Scientist: The target is the putative ubiquitin-like-specific protease 1B from Pooideae.

Target sequence: MFLLQICLPVNYENIHWYVVNVNPEERLIQVLDSMRKQTKNFKKAHPELQNMLKGMEAHLDVTSRHDCEKSDSWPDYAVNSWPVQVVKNVPQQKDGISCGLYALKNMANWIGHELSQNFTQADIDKFRKELPALIVDSPLNEEPRKQQEK

Starting minibinder: RVVIILIDPDGKMYPVSPEAAILYIAAEMLAKENPEKKEKYKALSERIRKEIRRRSRRSTSSVFRAILRQ

Predicted structure:
């Protein structure tokens, strides 16, 4: 399909979740960060982003050599050379602990140039209250029956 | 449409459903917020990551092949 946006939640130093959207249509790496501080030289200050982009580029390079069909969605596969834009108009967290939830909401709503639905700290607080039930009820949280209860 | 990719600690990339992303990130967040239960929630996030890998059944290069074919 022509909707080719690749969205990755990324963790800075095991303390801060943010979202990277790889946007081939715009030839752009978009950063959605709920604790936006300094946007200047973002990539330089984020080795985890540098490593992700290098790894992704390497995979794209290898994969494109084996694929006989061109992808019209991709201008090139040198994603590590693409500009990095820290998106200015994303919700900013008002606490020190909700970055993971902001990342999840950003991923759910980002359509490549804006959020399809804006959200607030109150929406985040409500989402936090729903998490325990979501975890308990999920088929992906099927505990190994052999060990978990004992 | 958006393809969500999780990166595990050894750098491997997996396409995931929104639901899987929620569970993994929620478990990681709960481990940080509840230091007294950190091992419990890290074990949960590890279990979720292993299940994502199992359901994926493909290497990282296979993931990118599927992405490029979209």
């Amino acid at each position: 399909m022509f909707l080719l946006q690749i969205c990755l939640p990324v963790n800075y130093e095991n303390i801060h979740w943010y979202v990277v959207n790889v946007n081939p249509e715009e030839r752009l790496i978009q950063v959605l960060d709920s604790m936006r501080k300094q946007t200047k030289n973002f990539k330089k200050a984020h080795p985890e982003l540098q490593n992700m982009l290098k790894g992704m580029e390497a995979h794209l390079d290898v994969t494109s050599r084996h694929d006989c069909e061109k992808s019209d969605s991709w201008p090139d596969y040198a994603v590590n050379s693409w500009p990095v834009q820290v998106v200015k108009n994303v919700p900013q967290q008002k606490d020190g602990i909700s970055c993971g939830l902001y990342a999840l909401k950003n991923m759910a709503n980002w359509i490549g140039h804006e959020l399809s639905q804006n959200f607030t700290q109150a929406d985040i607080d409500k989402f936090r209250k729903e998490l325990p039930a979501l975890i308990v009820d999920s088929p992906l949280n099927e505990e190994p029956r052999k060990q978990q209860e004992k | 449409r958006v393809v969500i990719i999780l990166i595990d600690p050894d750098g491997k990339m997996y396409p995931v459903s929104p639901e899987a992303a929620i569970l993994y990130i929620a478990a990681e967040m709960l481990a940080k917020e509840n230091p007294e239960k950190k091992e419990k929630y890290k074990a949960l996030s590890e279990r979720i990551r292993k299940e994502i890998r199992r359901r994926s059944r493909r290497s990282t290069s296979s993931v990118f092949r599927a992405i490029l074919r979209q």

Every structure and binding outcome we discuss comes from a model, not a measurement.

What do the binder replacements p.Ala20Val, p.Leu23Gln, p.Arg47Gly and p.Arg55His do to binding?

Colleague: Nothing notable; predicted binding holds steady, and the starting design remains the baseline. In the first helix, Gln23 trades packing against target Ile135, Ser138 and Leu140 for a hydrogen bond to Ser138, while Val20 only grazes Leu140. In the second, Gly47 loses the hydrogen bond to target Asn141, and His55 loses a faint contact. The new bond may offset these losses.

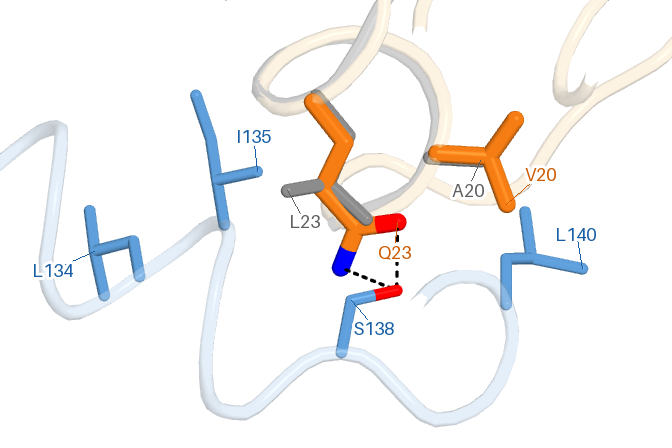
Binder p.Leu23Gln and p.Ala20Val near target Ile135, Ser138 and Leu140, with old side chains gray, new ones orange and target residues blue. These views use one predicted model apiece and draw its polar contacts as dashes; the description keeps to bonds found in a majority of the models.

Scientist: What do p.Met29Glu and p.Leu44Asp do to affinity for the target?

Colleague: They raise predicted affinity, giving a new baseline. In the first helix, Met29 lay against target Leu101; Glu29 rests on Gly100 and Trp17 and hydrogen-bonds to the latter. In the second, Asp44 keeps the contact with target Ile135 and adds a hydrogen bond to Asn141. Both carboxylates find donors that the old hydrophobic side chains couldn't use, though either could account for the gain.

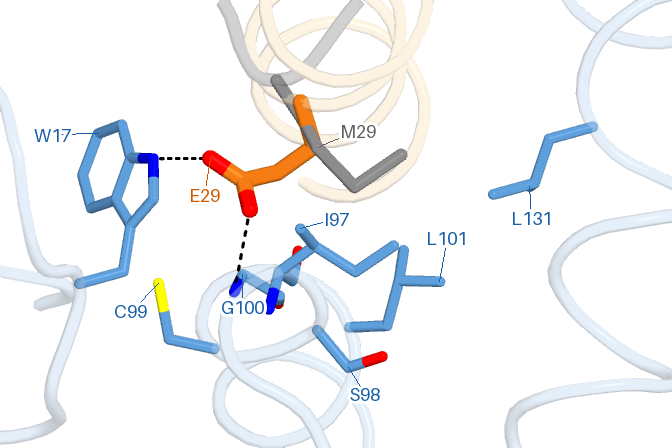
Binder p.Met29Glu beside target Trp17, Gly100 and Leu101.

Scientist: Would p.Ala27Glu, p.Ile48Thr, p.Ser61Gln and p.Arg65His strengthen the binder's grip?

Colleague: No, the predicted grip weakens, so the baseline stays. In the third helix, His65 loses arginine's salt bridge to target Asp67. In the second, Thr48 gives up most of isoleucine's packing against target Leu140 and Asn141. These losses plausibly outweigh the new contacts of Glu27 with target Ile135 and Gln61 with Val62.

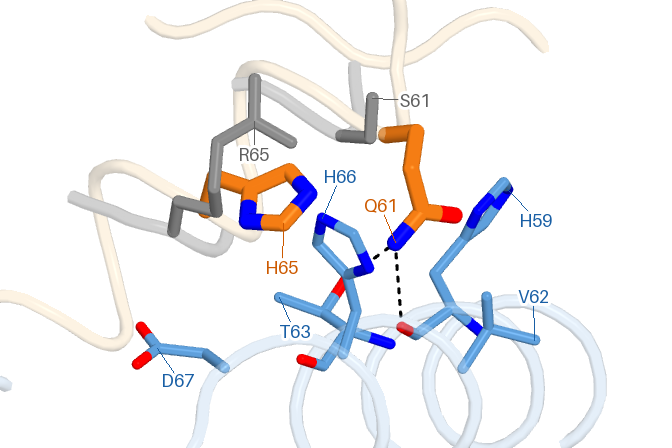
Binder p.Arg65His and p.Ser61Gln near target Val62, Thr63 and Asp67.

Scientist: What happens to binding with p.Asp44Met and p.Ile48Met?

Colleague: It weakens in the prediction, and neither is kept. Both methionines in the second helix retain their predecessors' packing partners, but Met44 cannot reproduce aspartate's hydrogen bond to target Asn141. Binder Leu23 also loses target Ser138 and Leu140. Hydrophobic bulk seems a poor substitute for that polar contact.

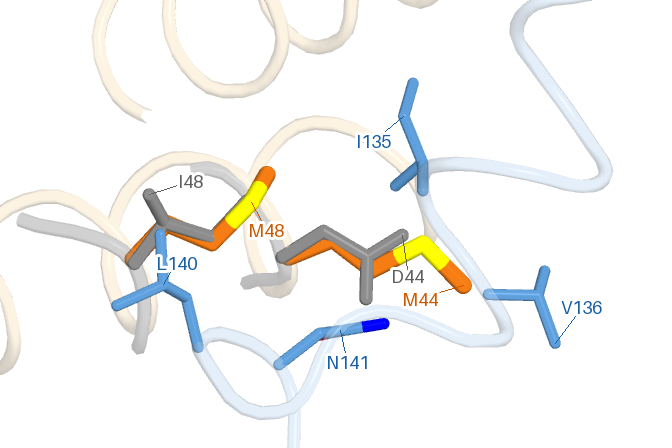
Binder p.Asp44Met and p.Ile48Met beside target Ile135, Leu140 and Asn141.

Scientist: How do p.Ala20Leu and p.Leu68Glu affect affinity?

Colleague: They lower predicted affinity, and both are dropped. Leu20 gains packing against target Leu140. But Leu68, in the third helix, nestled among target Leu60, Thr63, Ser64, Trp74 and Tyr77, whereas Glu68 merely brushes Thr63 and Ser71. A charged group is costly to bury in such a hydrophobic pocket, which probably explains the decline.

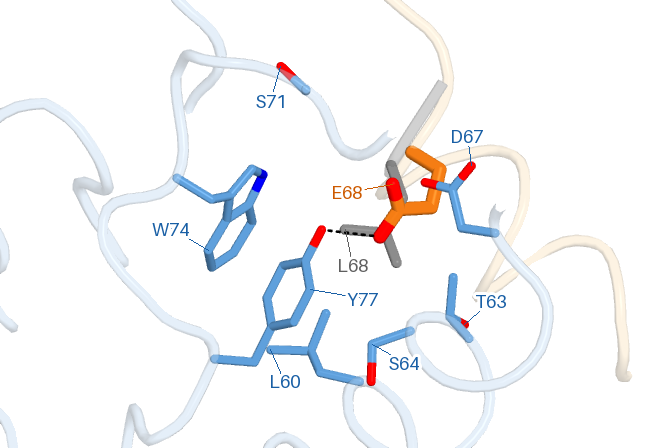
Binder p.Leu68Glu near target Leu60, Thr63, Trp74 and Tyr77.

Scientist: Would p.Arg1Tyr, p.Leu6Gln, p.Ile22Val and p.Ala26Phe tighten the grip?

Colleague: No, the model has it loosening, so we keep the baseline. In the first strand, Tyr1 adds packing against target Phe2 and Leu4, but Gln6 largely loses Pro9. In the first helix, Val22 swaps target Phe127 for Leu131, and Phe26 reaches beyond Leu131 to Leu101, Pro132 and Ile135. Binder Glu29 loses its bond to target Trp17, so the large ring may be displacing neighbours.

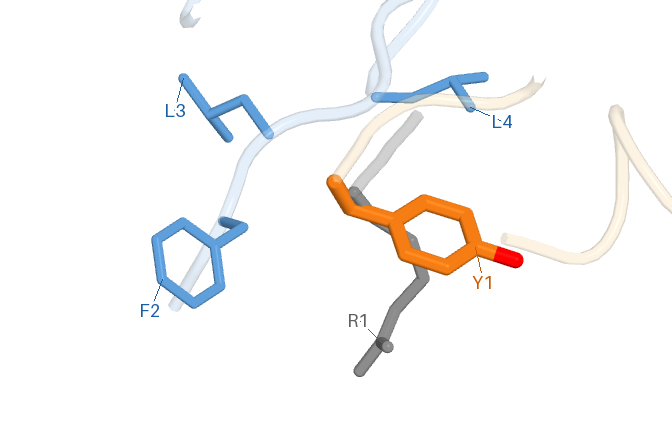
Binder p.Arg1Tyr beside target Phe2, Leu3 and Leu4.

Scientist: What do p.Glu33Phe and p.Glu51Asn do to binding?

Colleague: They strengthen predicted binding, and this variant becomes the baseline. In the first helix, Phe33 gives up a salt bridge to target Arg128 but still lies against it and Ile97. In the second, Asn51 keeps the packing on target Leu140 and adds hydrogen bonds to the backbone of Leu140 and Glu142. A neutral amide may suit this acidic loop better than glutamate, though the ring could contribute too.

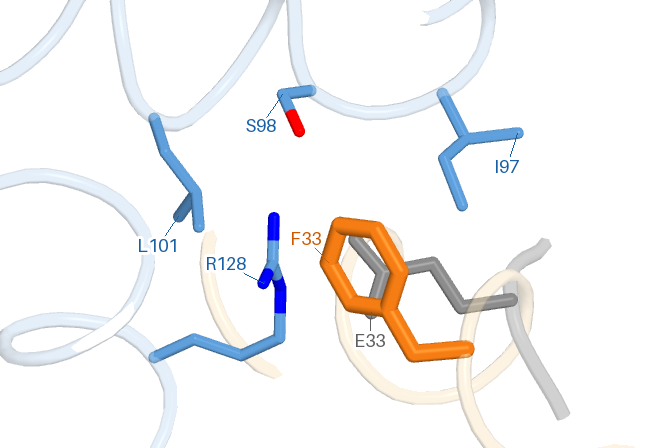
Binder p.Glu33Phe beside target Ile97 and Arg128.

Scientist: What do p.Arg1Asn and p.Leu30Phe do to affinity?

Colleague: Nothing meaningful; predicted affinity holds steady, and neither is adopted. Asn1 keeps the strand's backbone bond to target Gln5 but loses Leu4. In the first helix, Phe30 adds target Arg128 to leucine's partners Leu131, Pro132 and Ile135. Binder Glu29 gains bonds to the backbone of target Cys99 and Leu101, while binder Phe33 loses Arg128. Gains and losses may cancel.

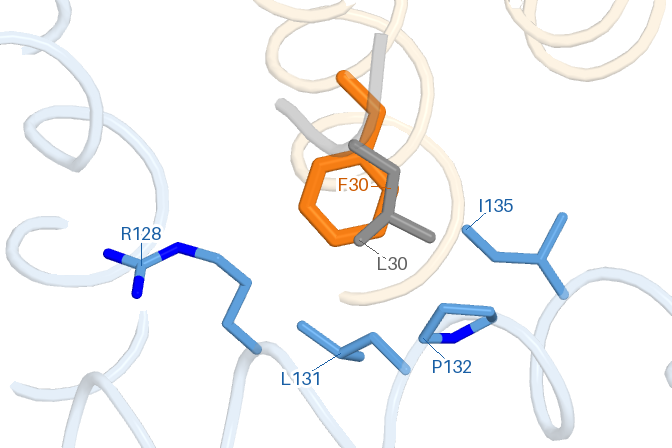
Binder p.Leu30Phe against target Arg128, Leu131, Pro132 and Ile135.

Scientist: Would p.Met13Glu, p.Ile48Met, p.Ile67Thr and p.Arg69Tyr strengthen the grip?

Colleague: No, the predicted grip is far weaker, and the baseline stands. The model finds no reliable binding arrangement, so only the old contacts can guide us. Met13, in the second strand, lay against target Met56, and Ile67, in the third helix, against Ile6. Making both polar may be the damage. Ile48 sat on target Leu140 and Asn141, while Arg69 only skimmed Asp67.

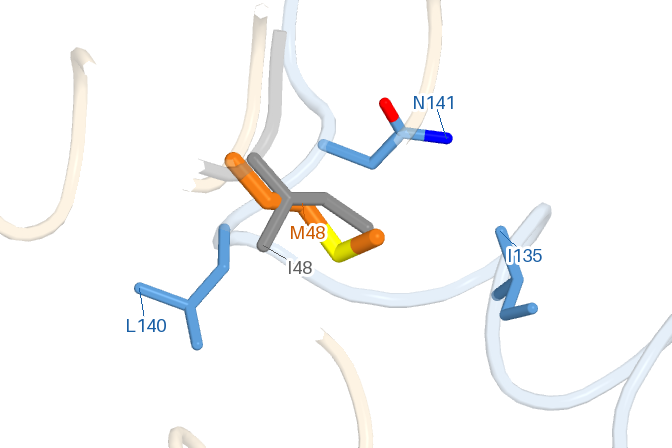
Binder p.Ile48Met with target Ile135, Leu140 and Asn141.

Scientist: What happens to binding with p.Glu29Met and p.Phe33Glu?

Colleague: Restoring these starting residues weakens predicted binding, so the baseline keeps Glu29 and Phe33. Met29 still touches target Gly100 and Leu101 but loses the hydrogen bond to Gly100's backbone. Glu33 regains the salt bridge to target Arg128 and loses Ile97. That bridge apparently doesn't make up for the combined losses.

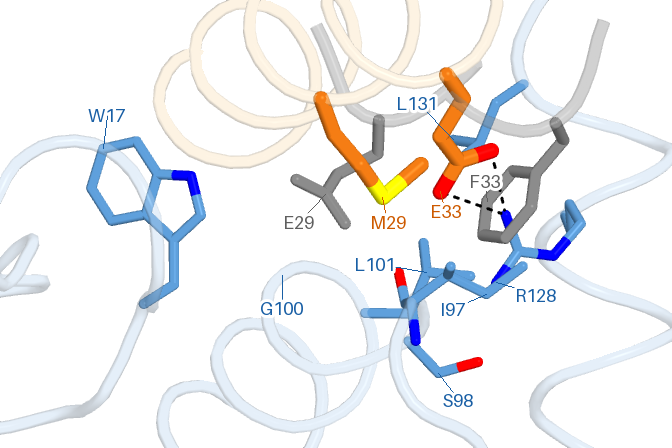
Binder p.Glu29Met and p.Phe33Glu near target Ile97, Gly100, Leu101 and Arg128.

Scientist: How do p.Asn51Asp and p.Arg65Asn affect affinity?

Colleague: Predicted affinity falls sharply, and both are discarded. Asn65 touches target Thr63 just as arginine did. Asp51, however, loses the bonds to the backbone of target Leu140 and Glu142. Although shaped like asparagine, aspartate cannot donate side-chain hydrogen bonds and brings negative charge toward an acidic loop, making it the likelier cause.

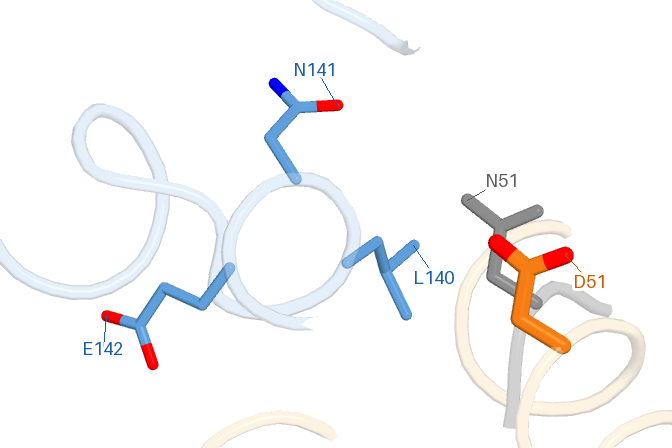
Binder p.Asn51Asp beside target Leu140, Asn141 and Glu142.

Scientist: Would p.Ala20Ser, p.Ala26Leu, p.Glu29Leu and p.Arg47Phe tighten the grip?

Colleague: No, it is predicted to be much weaker, and the baseline stays. With no dependable model of the complex, the reasons are tentative. Leu29 cannot make glutamate's bond to target Gly100, nor can Phe47 make arginine's bond to Asn141 or salt bridge to Glu143. Leu26 may crowd target Leu131 and Ile135, where alanine fitted. Ala20 had little contact to lose.

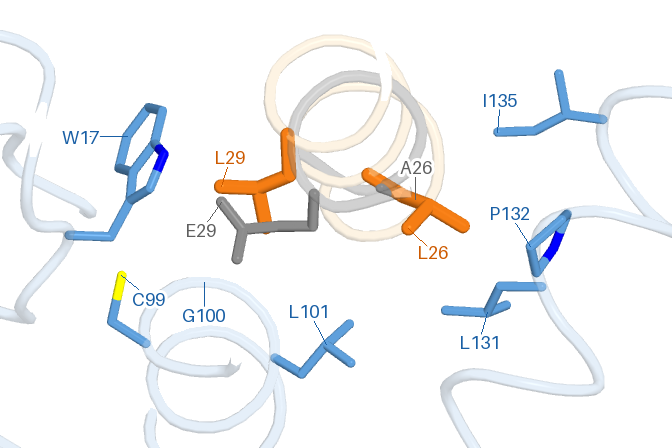
Binder p.Glu29Leu and p.Ala26Leu with target Gly100, Leu101, Leu131 and Ile135.

Scientist: What do p.Val3Ile and p.Thr60Ser do to binding?

Colleague: Nothing notable in the prediction, so the baseline is unchanged. Ile3 preserves the first strand's backbone bonds to target Gln5 and Cys7 and adds contact with Leu4. Ser60, in the third helix, still meets target His59. Both replacements are conservative, and strand pairing relies on the backbone, which probably explains the tolerance.

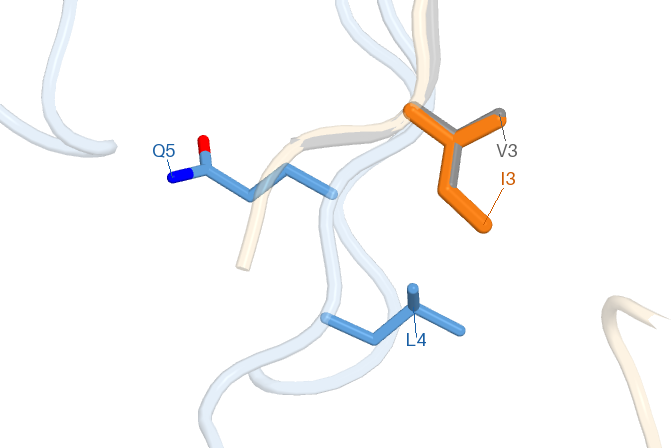
Binder p.Val3Ile beside target Leu4 and Gln5.

Scientist: What do p.Ile25Val, p.Ala26His, p.Ile52Met and p.Ile67Val do to affinity?

Colleague: They lower predicted affinity greatly, and none is kept. The contacts don't readily explain it. Val25 still meets target Pro9, Trp17, Gly100 and Leu104, His26 meets Leu131 and Ile135, Met52 meets Leu140, and Val67 keeps Ile6 while adding Trp74. Perhaps the valines fill their sites less well, or polar histidine sits poorly against hydrophobic partners.

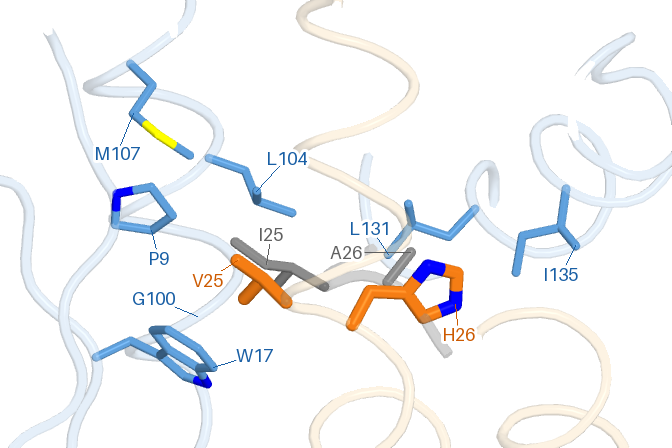
Binder p.Ile25Val and p.Ala26His near target Pro9, Trp17, Leu104, Leu131 and Ile135.

Scientist: Would p.Ala27Val and p.Ile48Val strengthen the grip?

Colleague: No, they weaken the modelled grip, and the baseline holds. Val27, in the first helix, packs more fully against target Ile135, but the shorter Val48 keeps only Asn141 and loses Leu140. Threonine, methionine and valine at binder position 48 have all appeared in poorer variants, suggesting that isoleucine's shape suits the site, although none came alone.

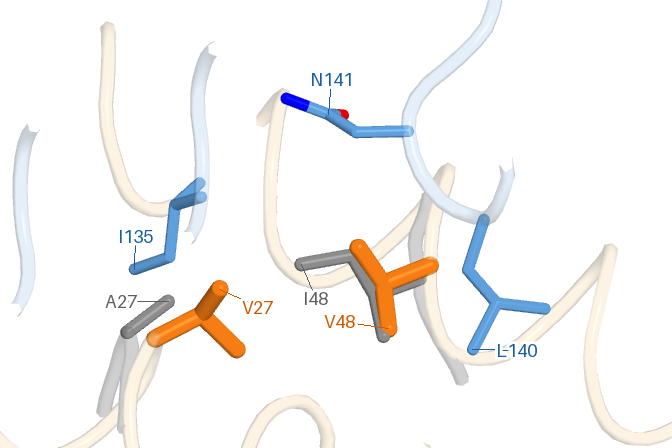
Binder p.Ile48Val and p.Ala27Val near target Ile135, Leu140 and Asn141.

Scientist: What happens to binding with p.Tyr24Leu and p.Glu29Gly?

Colleague: Predicted binding weakens greatly, so both are dropped. Leu24 loses the tyrosine's packing against target Trp17. Gly29 gives up the bond to target Gly100 and the packing on Gly100 and Leu101, leaving a faint contact with Ile97. Glycine also tends to destabilize helices, so the first helix may lose both anchorage and rigidity.

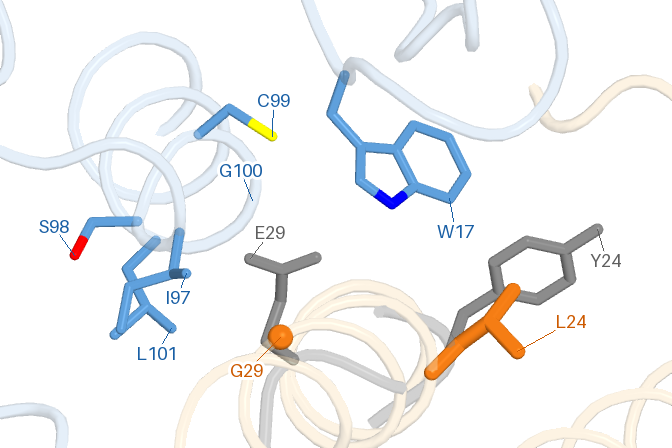
Binder p.Glu29Gly and p.Tyr24Leu near target Trp17, Ile97, Gly100 and Leu101.

Scientist: How do p.Phe33Tyr and p.Thr60Tyr affect affinity?

Colleague: They cut predicted affinity sharply, and we stay with the baseline. Tyr33 still lies against target Ile97 and Arg128, and Tyr60 against His59, while binder Ile48 loses target Leu140. That hardly accounts for so large a fall. An awkwardly placed hydroxyl at 33 or excess bulk at 60 is possible.

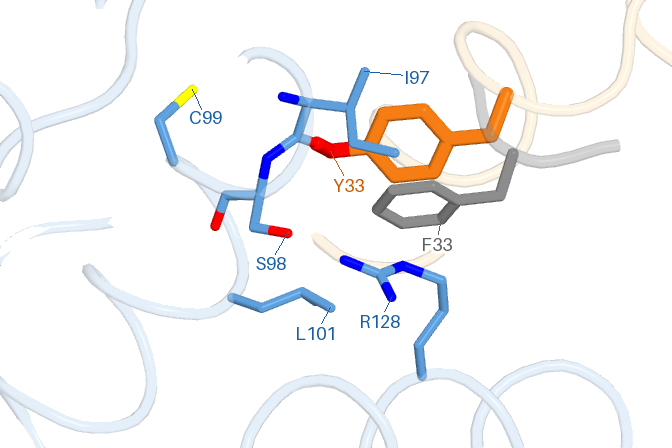
Binder p.Phe33Tyr beside target Ile97 and Arg128.

Scientist: Would p.Pro18Met, p.Ile22Thr, p.Glu28Asp and p.Leu30Phe tighten the grip?

Colleague: Yes, the predicted grip strengthens, and these first-helix replacements all enter the baseline. Pro18 made no lasting contact, whereas Met18 reaches target Leu104, Met107 and Ala108. Thr22 keeps target Leu104 and Phe127, and Asp28 adds packing to the existing hydrogen bond with Trp17. Phe30 again adds target Arg128, and binder Glu29 again gains backbone partners. Those last changes also appeared in a neutral variant, so the new hydrophobic contacts of Met18 are a plausible, unproven source of the gain.

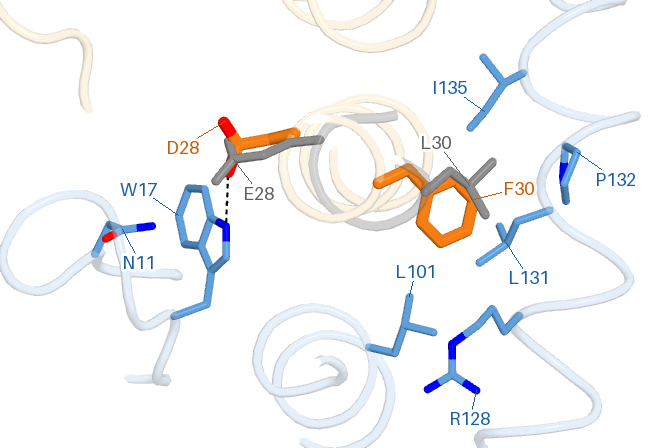
Binder p.Leu30Phe and p.Glu28Asp near target Trp17, Arg128, Leu131, Pro132 and Ile135.

Scientist: What do p.Glu29Ile and p.Lys32Ser do to binding?

Colleague: They weaken predicted binding, and neither is kept. Ile29 touches target Gly100 and Leu101 but cannot accept hydrogen bonds from the backbone of Cys99, Gly100 and Leu101, as glutamate did. Ser32, further along the helix, loses lysine's packing and backbone bond with target Asn14. Packing alone seems unable to replace these polar contacts.

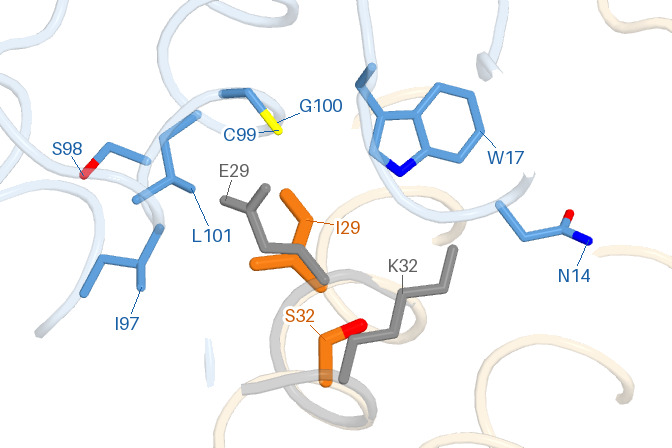
Binder p.Glu29Ile and p.Lys32Ser near target Asn14, Cys99, Gly100 and Leu101.

Scientist: Which design is best overall?

Colleague: The current baseline, which carries p.Pro18Met, p.Ile22Thr, p.Glu28Asp, p.Met29Glu, p.Leu30Phe, p.Glu33Phe, p.Leu44Asp and p.Glu51Asn. It is predicted to bind far better than the starting design, with a confidently modelled interface.

Final sequence: RVVIILIDPDGKMYPVSMEAATLYIAADEFAKFNPEKKEKYKADSERIRKNIRRRSRRSTSSVFRAILRQ

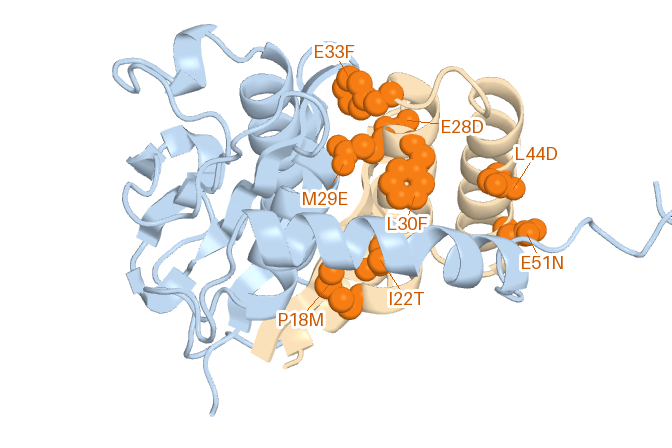
The final complex, with the target pale blue, the binder pale orange and side chains that differ from the start as orange spheres.

Scientist: So what does this target want from a binder?

Colleague: The predictions favor a strand paired with target Gln5 and Cys7, backed by hydrophobic packing. Binder Met18, Ile25 and Phe30 cover the patches around target Leu104 and Leu131, Tyr24 lies on Trp17, and Phe33 on Ile97. Binder Ile48 meets target Leu140, while Met13, Phe64, Ile67 and Leu68 cover the region around target Ile6, Met56, Leu60 and Trp74.

They also favor well-matched polar groups: binder Glu29 for the backbone of target Cys99 to Leu101, Asp44 for Asn141, Arg47 for Asn141 and Glu143, and the amide of Asn51 for the backbone of Leu140 and Glu142.

Since replacements always come in groups, the warnings are inferences. The predictions disfavor nonpolar residues at binder position 29, anything bulkier than alanine at 26, replacing Ile48, an acid at 51, and polar or charged side chains at the hydrophobic positions 13, 67 and 68.